Target, an integron gene cassette protein from bacteria: MTDTPLNPDAVHDRESFIRFVEALIRDREQAENLERDHPEMYRWGGANEWQNGSISSFLDCALAGAEAQDDWGVAQGPSWRDLAVFLFLGKIYE
Starting binder, a 90-residue minibinder: SIYEIVKEVKEIIEEIRKAIEKIVEREGEESKESKYLLRILEKLEEIVEKLEKGEITRKRFYYRARAKREKVEENPELYELFEKILKVVQ

Co-folded model of the target and the binder:
Amino acid sequence: MTDTPLNPDAVHDRESFIRFVEALIRDREQAENLERDHPEMYRWGGANEWQNGSISSFLDCALAGAEAQDDWGVAQGPSWRDLAVFLFLGKIYE
Amino acid sequence: SIYEIVKEVKEIIEEIRKAIEKIVEREGEESKESKYLLRILEKLEEIVEKLEKGEITRKRFYYRARAKREKVEENPELYELFEKILKVVQ
Repeated sequence: MTDTPLNPDAVHDRESFIRFVEALIRDREQAENLERDHPEMYRWGGANEWQNGSISSFLDCALAGAEAQDDWGVAQGPSWRDLAVFLFLGKIYE
Repeated sequence: SIYEIVKEVKEIIEEIRKAIEKIVEREGEESKESKYLLRILEKLEEIVEKLEKGEITRKRFYYRARAKREKVEENPELYELFEKILKVVQ
């Protein structure tokens, strides 16, 4: 195993959130490197299952995906899990 | 009205469907391009139904459609059809 899978549901405190974001950054960097080095391979779908490759589409889909989930943002203040779920949906939500 | 917007968007989506179906006929259903485009169409159809039912706002529909336009930027015909959707909804 080269890396731990990205799992936003396992995020429950400040330190696990920081580690999650660090993993997400590495995952994005790897995807960008793969797409740059092998453009024809990733012409019809981003590397590492990245669905949204621009900052604006990432934010659009993070928000849309989070709002689509009944259990997101239901607490009075955001939980660390909700923050991680939001970011993860920016990667994968279609 | 939202009624007229949804109707017009659905007409443009039918043009998108026809354009994608031509590609699928040429490239085959199992090609990476066909699967990619059919998935985009499937998701677009889902969100217009949600818009029609009032489950998402025009603003949310607009931004999701814009994200999908980015995914088809290498296909000028599809890109222009998504542009039409964005103008209708804006």

The binder covers a patch of the target built from helices and loops. W44, with its neighbours R43 and G45, sits in one loop; Q51 to S54 form another; S57, D60, A64 and E67 lie along helices; Y93 and E94 are near the chain's end. Two binder helices do the work. On helix 2, K32, E33 and Y36 lie against W44, while R39 and K43 reach E94. On helix 3, R60, Y63, R64 and R66 face the target's helices, K68 holds the backbone of E94, and E70 and K71 meet the S54 loop. Just beyond, E74 pairs with R43.

Everything here, structures and binding effects alike, is a computer's prediction, not a laboratory measurement. Each candidate alters the parent, the best design so far, and replaces it only if it is predicted to bind better.

The first candidate carries Y36→N, in the middle of helix 2. It is a far poorer predicted binder, so the parent stays. In the parent, Y36 lies against W44 and G45 of the target. The model of the N36 version is too uncertain to show what replaces those contacts. A likely reason for the drop is the loss of a large aromatic side chain beside a tryptophan, since asparagine is small and polar.

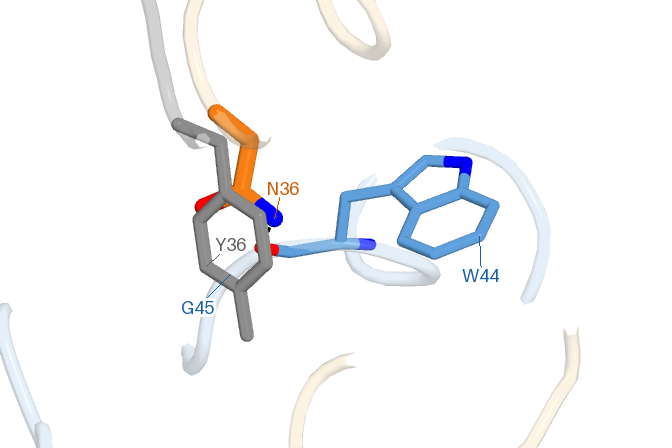
Y36→N in close-up, with the old side chain in gray, the new one in orange, and the target's W44 and G45 in blue. Each close-up shows one of several predicted models, with close polar atoms joined by dashes; only those that persist from model to model count as bonds in the text.

Next comes K32→S, one turn earlier on helix 2. This candidate is about as good a predicted binder as the parent, which is kept. K32 rests against the target's W44, and the much shorter S32 still touches it. The long, charged lysine therefore seems to add little here, perhaps because tryptophan offers no opposite charge for it to pair with.

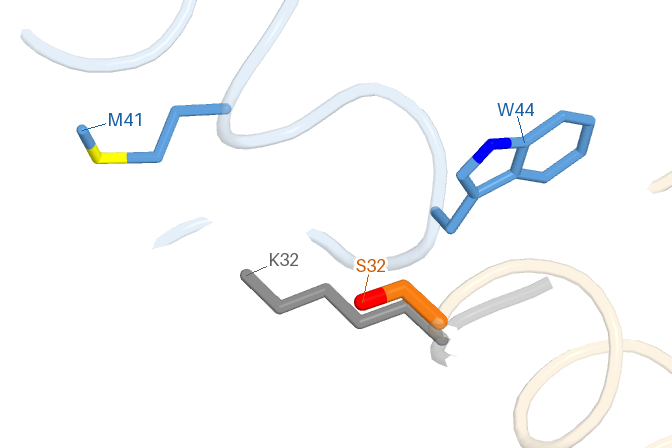
K32→S in close-up, with M41 and W44 of the target.

E33→W puts a large aromatic residue next door, again facing W44. The result is a poorer predicted binder, and the parent is unchanged. Both E33 and W33 lie against the target's W44, so the direct contact survives. Elsewhere, the binder's K71 no longer rests against Q51. Stacking one aromatic near another sounds attractive, but size and aromaticity evidently don't guarantee a gain; the contacts alone do not settle why.

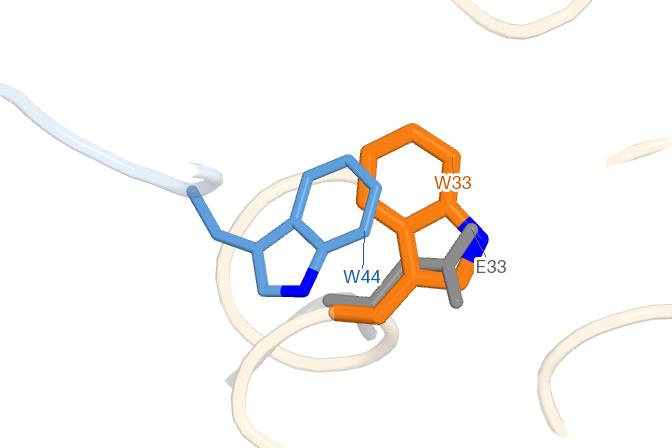
E33→W in close-up, with W44 of the target.

V9→I lies on helix 1, away from the interface. As a predicted binder it is on a par with the parent, which stays in place. Neither V9 nor I9 has a lasting contact with the target. The model does show A67 newly against S57, and K71 newly bonded to the backbone of Q51, but these shifts bring no clear benefit. A modest change between two greasy side chains far from the target would be expected to matter little.

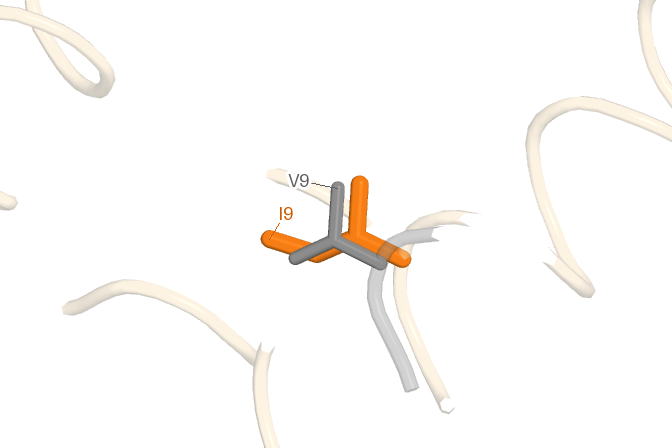
V9→I in close-up, where no target residue is near enough to be drawn.

R60→V is on helix 3, where R60 lies along the target's E67. The candidate is a poorer predicted binder and is set aside. V60 leaves E67 and settles against A64 instead. The binder's K59 picks up a salt bridge with E67, yet E70 loses its hydrogen bonds to S54 and S57, and R64 loses its own to the backbone of E94. Valine has no charge to offer an acidic neighbour, which probably contributes.

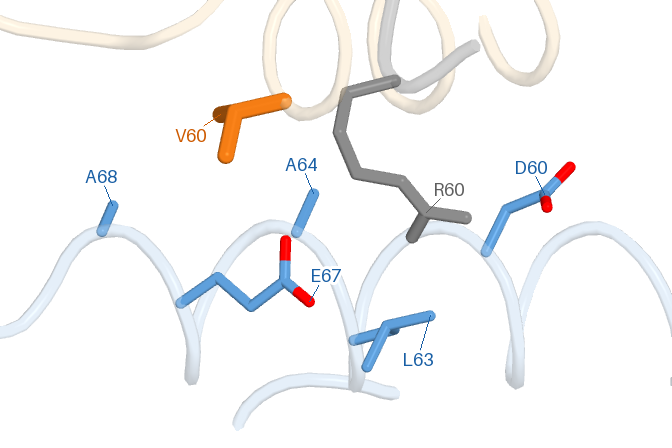
R60→V in close-up, with D60, L63, A64, E67 and A68 of the target.

R60→K tests the same position with the positive charge kept. This candidate is neither better nor worse than the parent in predicted binding, so the parent remains. K60 stays beside E67 of the target and forms a salt bridge with it, and K71 gains a bond to the backbone of Q51. Set beside V60, the result suggests that a positive charge suits this spot, and that arginine and lysine supply it about equally well.

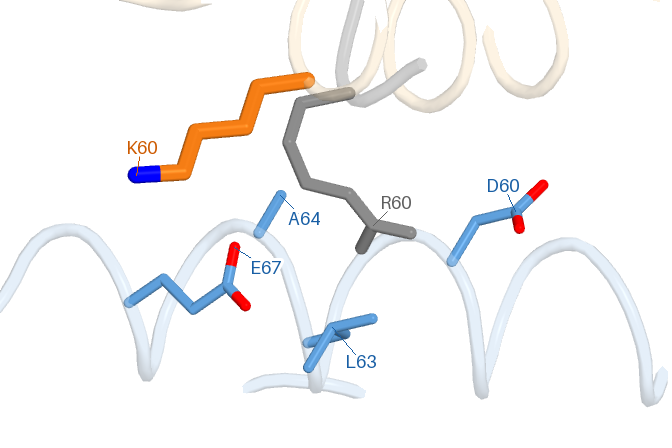
R60→K in close-up, with D60, L63, A64 and E67 of the target.

E33→N returns to helix 2 with a small, uncharged, polar side chain. It is a far poorer predicted binder, and the parent holds. Yet N33 still touches W44 and even gains a hydrogen bond to it, so the visible contacts do not explain the fall. N33 and W33 both lack glutamate's negative charge, which may matter, though no charged partner for E33 appears on the target.

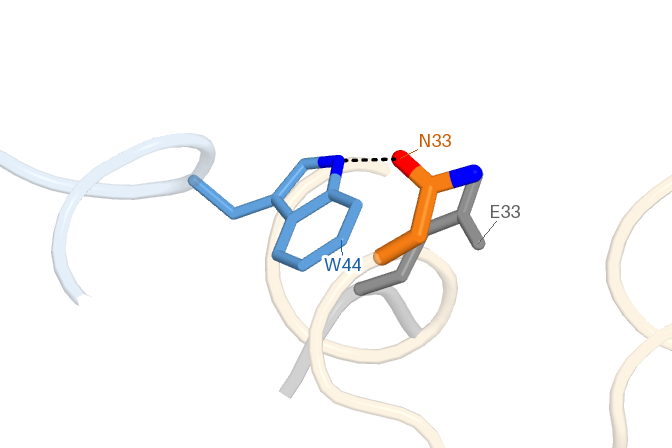
E33→N in close-up, with W44 of the target.

E74→M changes the loop after helix 3. This one is a better predicted binder, and it becomes the new parent. E74 had a salt bridge with the target's R43; M74 gives that up and lies against W44. At the same time A67 comes to rest against S57, while K71 loses its packing against Q51. The likely gain is a flexible, greasy side chain against a large aromatic one, which here seems worth more than an exposed charge pair.

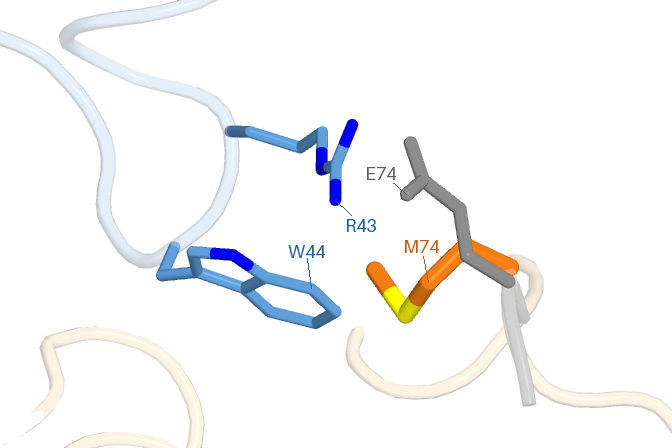
E74→M in close-up, with R43 and W44 of the target.

With M74 in place, K68→L alters helix 3 near the end of the target chain. The candidate is a far poorer predicted binder, and the M74 parent stays. K68's side chain hydrogen-bonds to the backbone of E94. L68 cannot do so, and has no lasting contact with the target at all. K71 regains its packing against Q51, but that does not make up the loss. A greasy side chain is a plausible misfit where a polar one was bonded.

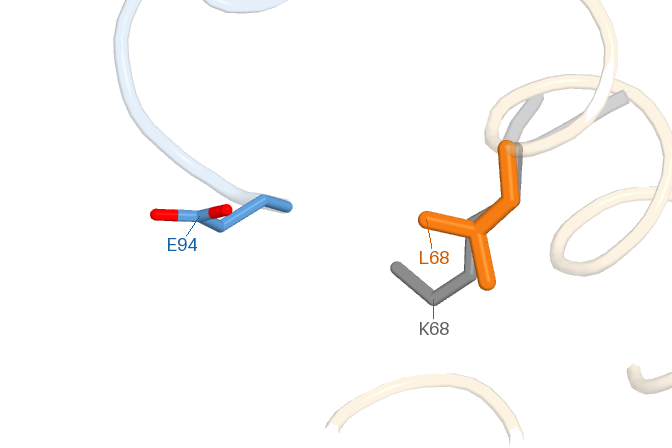
K68→L in close-up, with E94 of the target.

K43→Q, at the far end of helix 2, keeps a polar side chain but removes its charge. It turns out to be a far poorer predicted binder, so the parent is retained. K43 lies against the target's E94, and Q43 does too. What differs is the charge: lysine is positive beside an acidic residue and glutamine is neutral, which probably accounts for much of the difference.

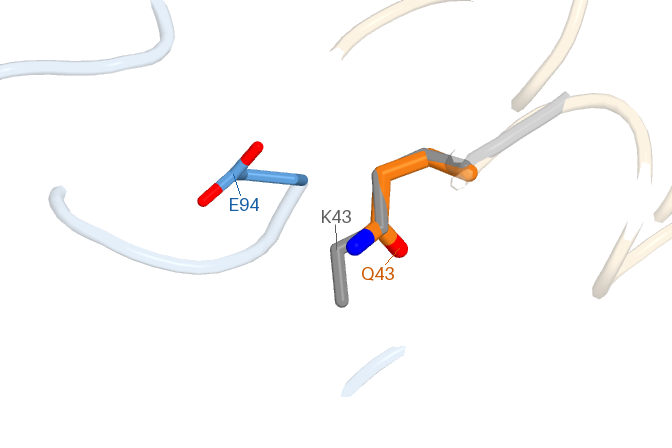
K43→Q in close-up, with E94 of the target.

E33→F brings a second aromatic to position 33, this time in the M74 parent. Once more the outcome is a poorer predicted binder, and the parent is kept. F33 still lies against W44, while A67 loses its touch on S57. Like W33, it shows that an aromatic residue facing W44 is not enough by itself. W33, N33 and F33 have in common only the missing negative charge, a hint rather than an explanation.

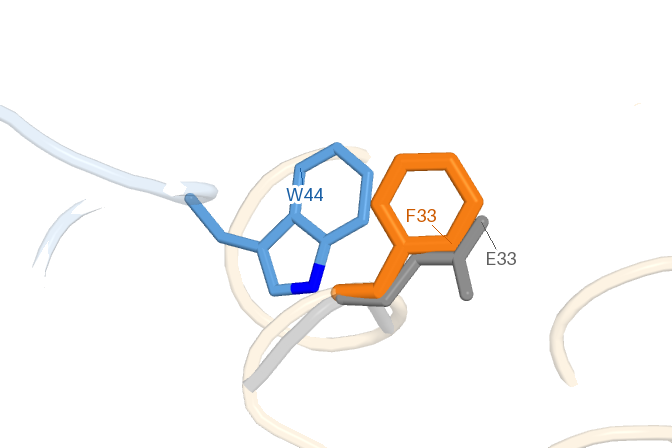
E33→F in close-up, with W44 of the target.

Y36→N is then repeated in the M74 parent. The candidate is again a far poorer predicted binder, and is dropped. This time the model is clearer. N36 touches W44 and hydrogen-bonds to its backbone, but contact with G45 is gone. K32 turns from W44 to the backbone of M41, and A67 leaves S57, though K71 packs against Q51 again. A new hydrogen bond evidently does not replace the broad aromatic surface of tyrosine.

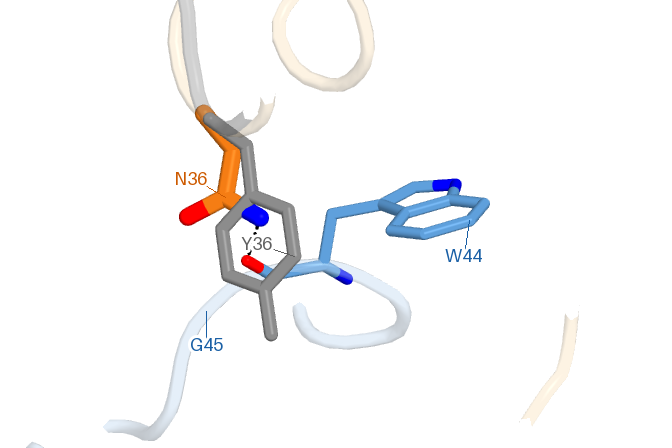
Y36→N in the M74 parent, in close-up, with W44 and G45 of the target.

E70→S shortens a side chain on helix 3 that hydrogen-bonds to both S54 and S57 of the target. The change yields a far poorer predicted binder, and the parent stands. S70 makes only slight contact with S57 and loses both bonds. R64 also drops its bond to the backbone of E94, and A67 its contact with S57. Serine is polar, but probably too short to do glutamate's job here.

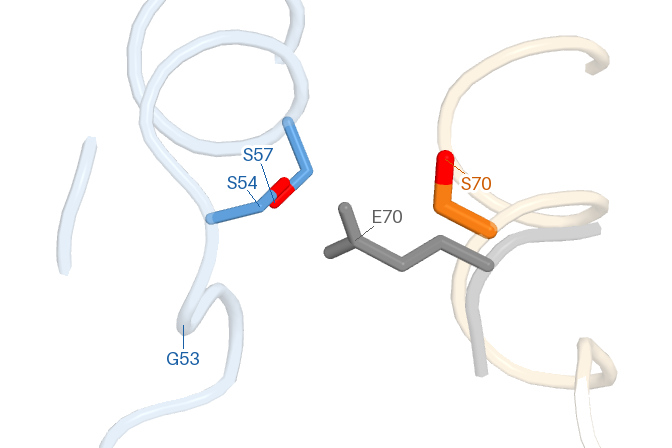
E70→S in close-up, with G53, S54 and S57 of the target.

K43→E reverses the charge next to E94. This too is a far poorer predicted binder, leaving the parent as it was. E43 remains against the target's E94, but now two negative charges sit close together. Like charges repel, so the contact itself is probably unfavourable. Staying in touch with a residue is not the same as suiting it.

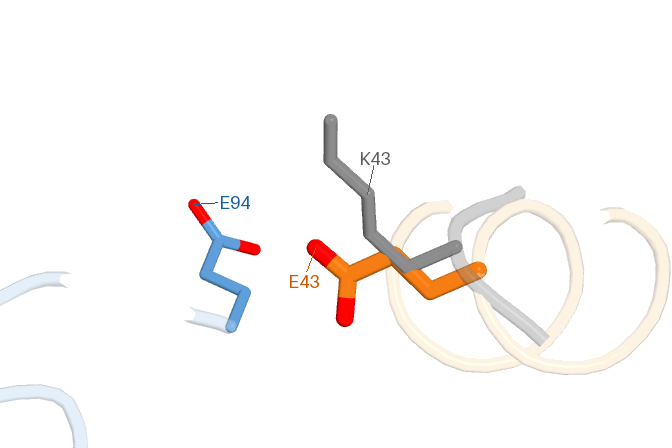
K43→E in close-up, with E94 of the target.

E70→G removes the side chain at position 70 altogether. The candidate is a far poorer predicted binder, and the parent is not replaced. Both hydrogen bonds, to S54 and S57, disappear, and G70 has no lasting contact with the target. Together with S70, this points to the reach and bonding ability of glutamate as what matters. Glycine also tends to loosen helices, which may add to the cost.

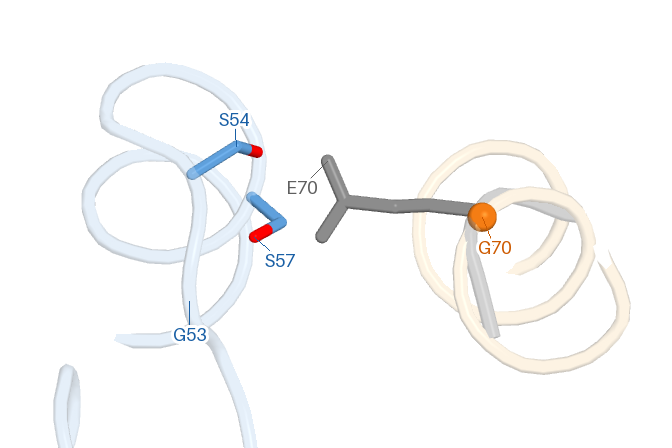
E70→G in close-up, with G53, S54 and S57 of the target.

K43→F offers the target's E94 a large aromatic side chain. Here again the candidate is a far poorer predicted binder, and the parent remains. F43 does lie against E94, so contact is not what is missing. Q43, E43 and F43 differ in size and polarity, but all lack lysine's positive charge, the simplest shared reason for their poor predictions.

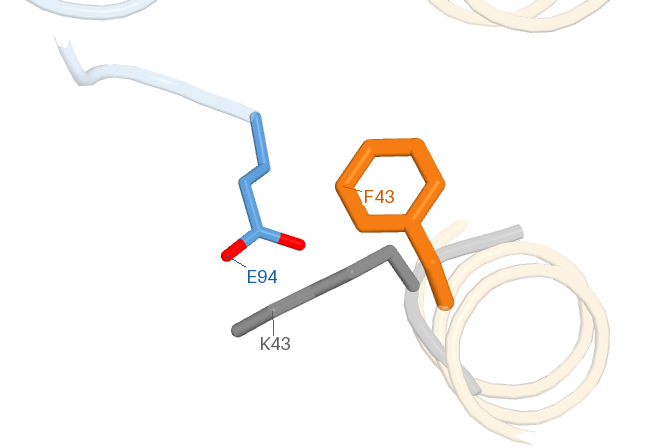
K43→F in close-up, with E94 of the target.

K68→R swaps one positive side chain for another on helix 3. Mild as it looks, it gives a far poorer predicted binder, and the parent is kept. R68 still hydrogen-bonds to the backbone of E94 and also lies against that residue. The contacts therefore do not explain the result. Arginine is bulkier than lysine, and the fit may be tight, but that is only a guess.

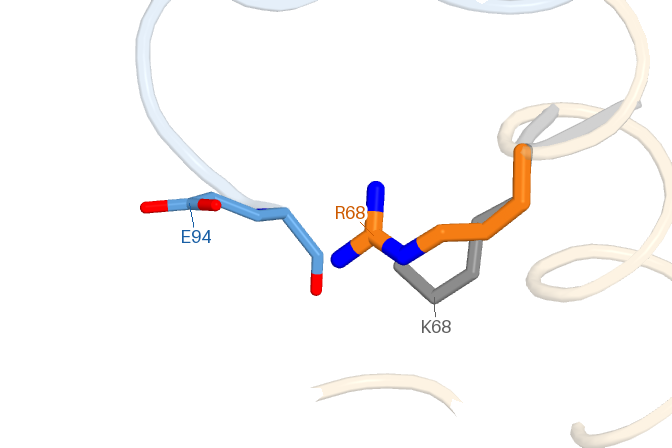
K68→R in close-up, with E94 of the target.

A67→T adds a small polar group to helix 3. The candidate is a better predicted binder, and it becomes the parent. A67 touches S57 of the target; T67 keeps that contact and adds a hydrogen bond to D60. Around it, R64 forms a salt bridge with D60, while R66 gives up its own and Y63 its contact there. The new bond to an acidic residue, made without losing S57, is a plausible source of the gain.

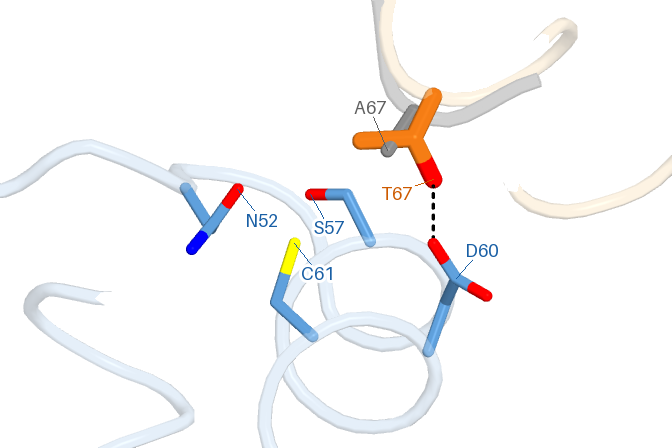
A67→T in close-up, with N52, S57, D60 and C61 of the target.

The best design overall is this last parent, which carries E74→M and A67→T: SIYEIVKEVKEIIEEIRKAIEKIVEREGEESKESKYLLRILEKLEEIVEKLEKGEITRKRFYYRARTKREKVEMNPELYELFEKILKVVQ

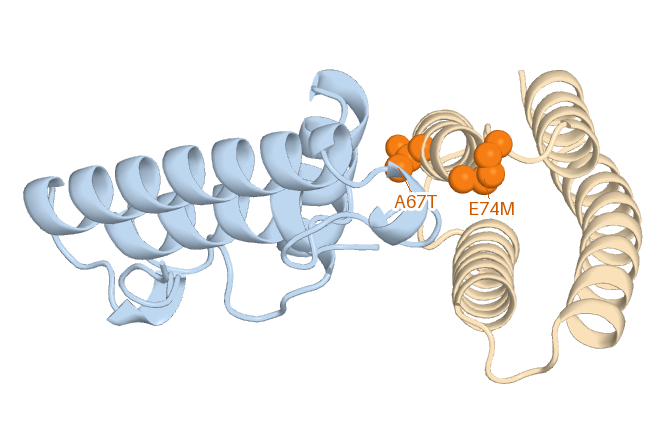
The whole final complex, with the target in pale blue, the binder in pale orange, and the side chains that differ from the start as orange spheres.

It is a far better predicted binder than the starting design, and its modelled interface is confident. What the predictions favor for this target is a binder that treats the site as three neighbourhoods.

Around W44, Y36 is the residue to keep, since asparagine fails there twice, and a greasy M74 adds to the same surface. Position 32 tolerates a small polar residue. Position 33 is best left as glutamate, because tryptophan, phenylalanine and asparagine all do worse, for reasons the contacts leave open.

Around E94, K43 should stay positive; neutral, aromatic and acidic replacements all fall far short. K68 is stricter still, as even arginine is a poor substitute.

Along the target's helices and the S54 loop, position 60 wants a positive charge near E67, from either arginine or lysine. Position 70 wants glutamate, long enough to bond S54 and S57, and position 67 gains from threonine, small enough to stay by S57 and polar enough to bond D60.

The things to avoid are losing a charge that faces an opposite one, shortening a side chain that bonds across the interface, and assuming that a retained contact, or a larger aromatic, means better binding. The E74 result adds a caution: one salt bridge, with R43, could be given up for a better predicted binder.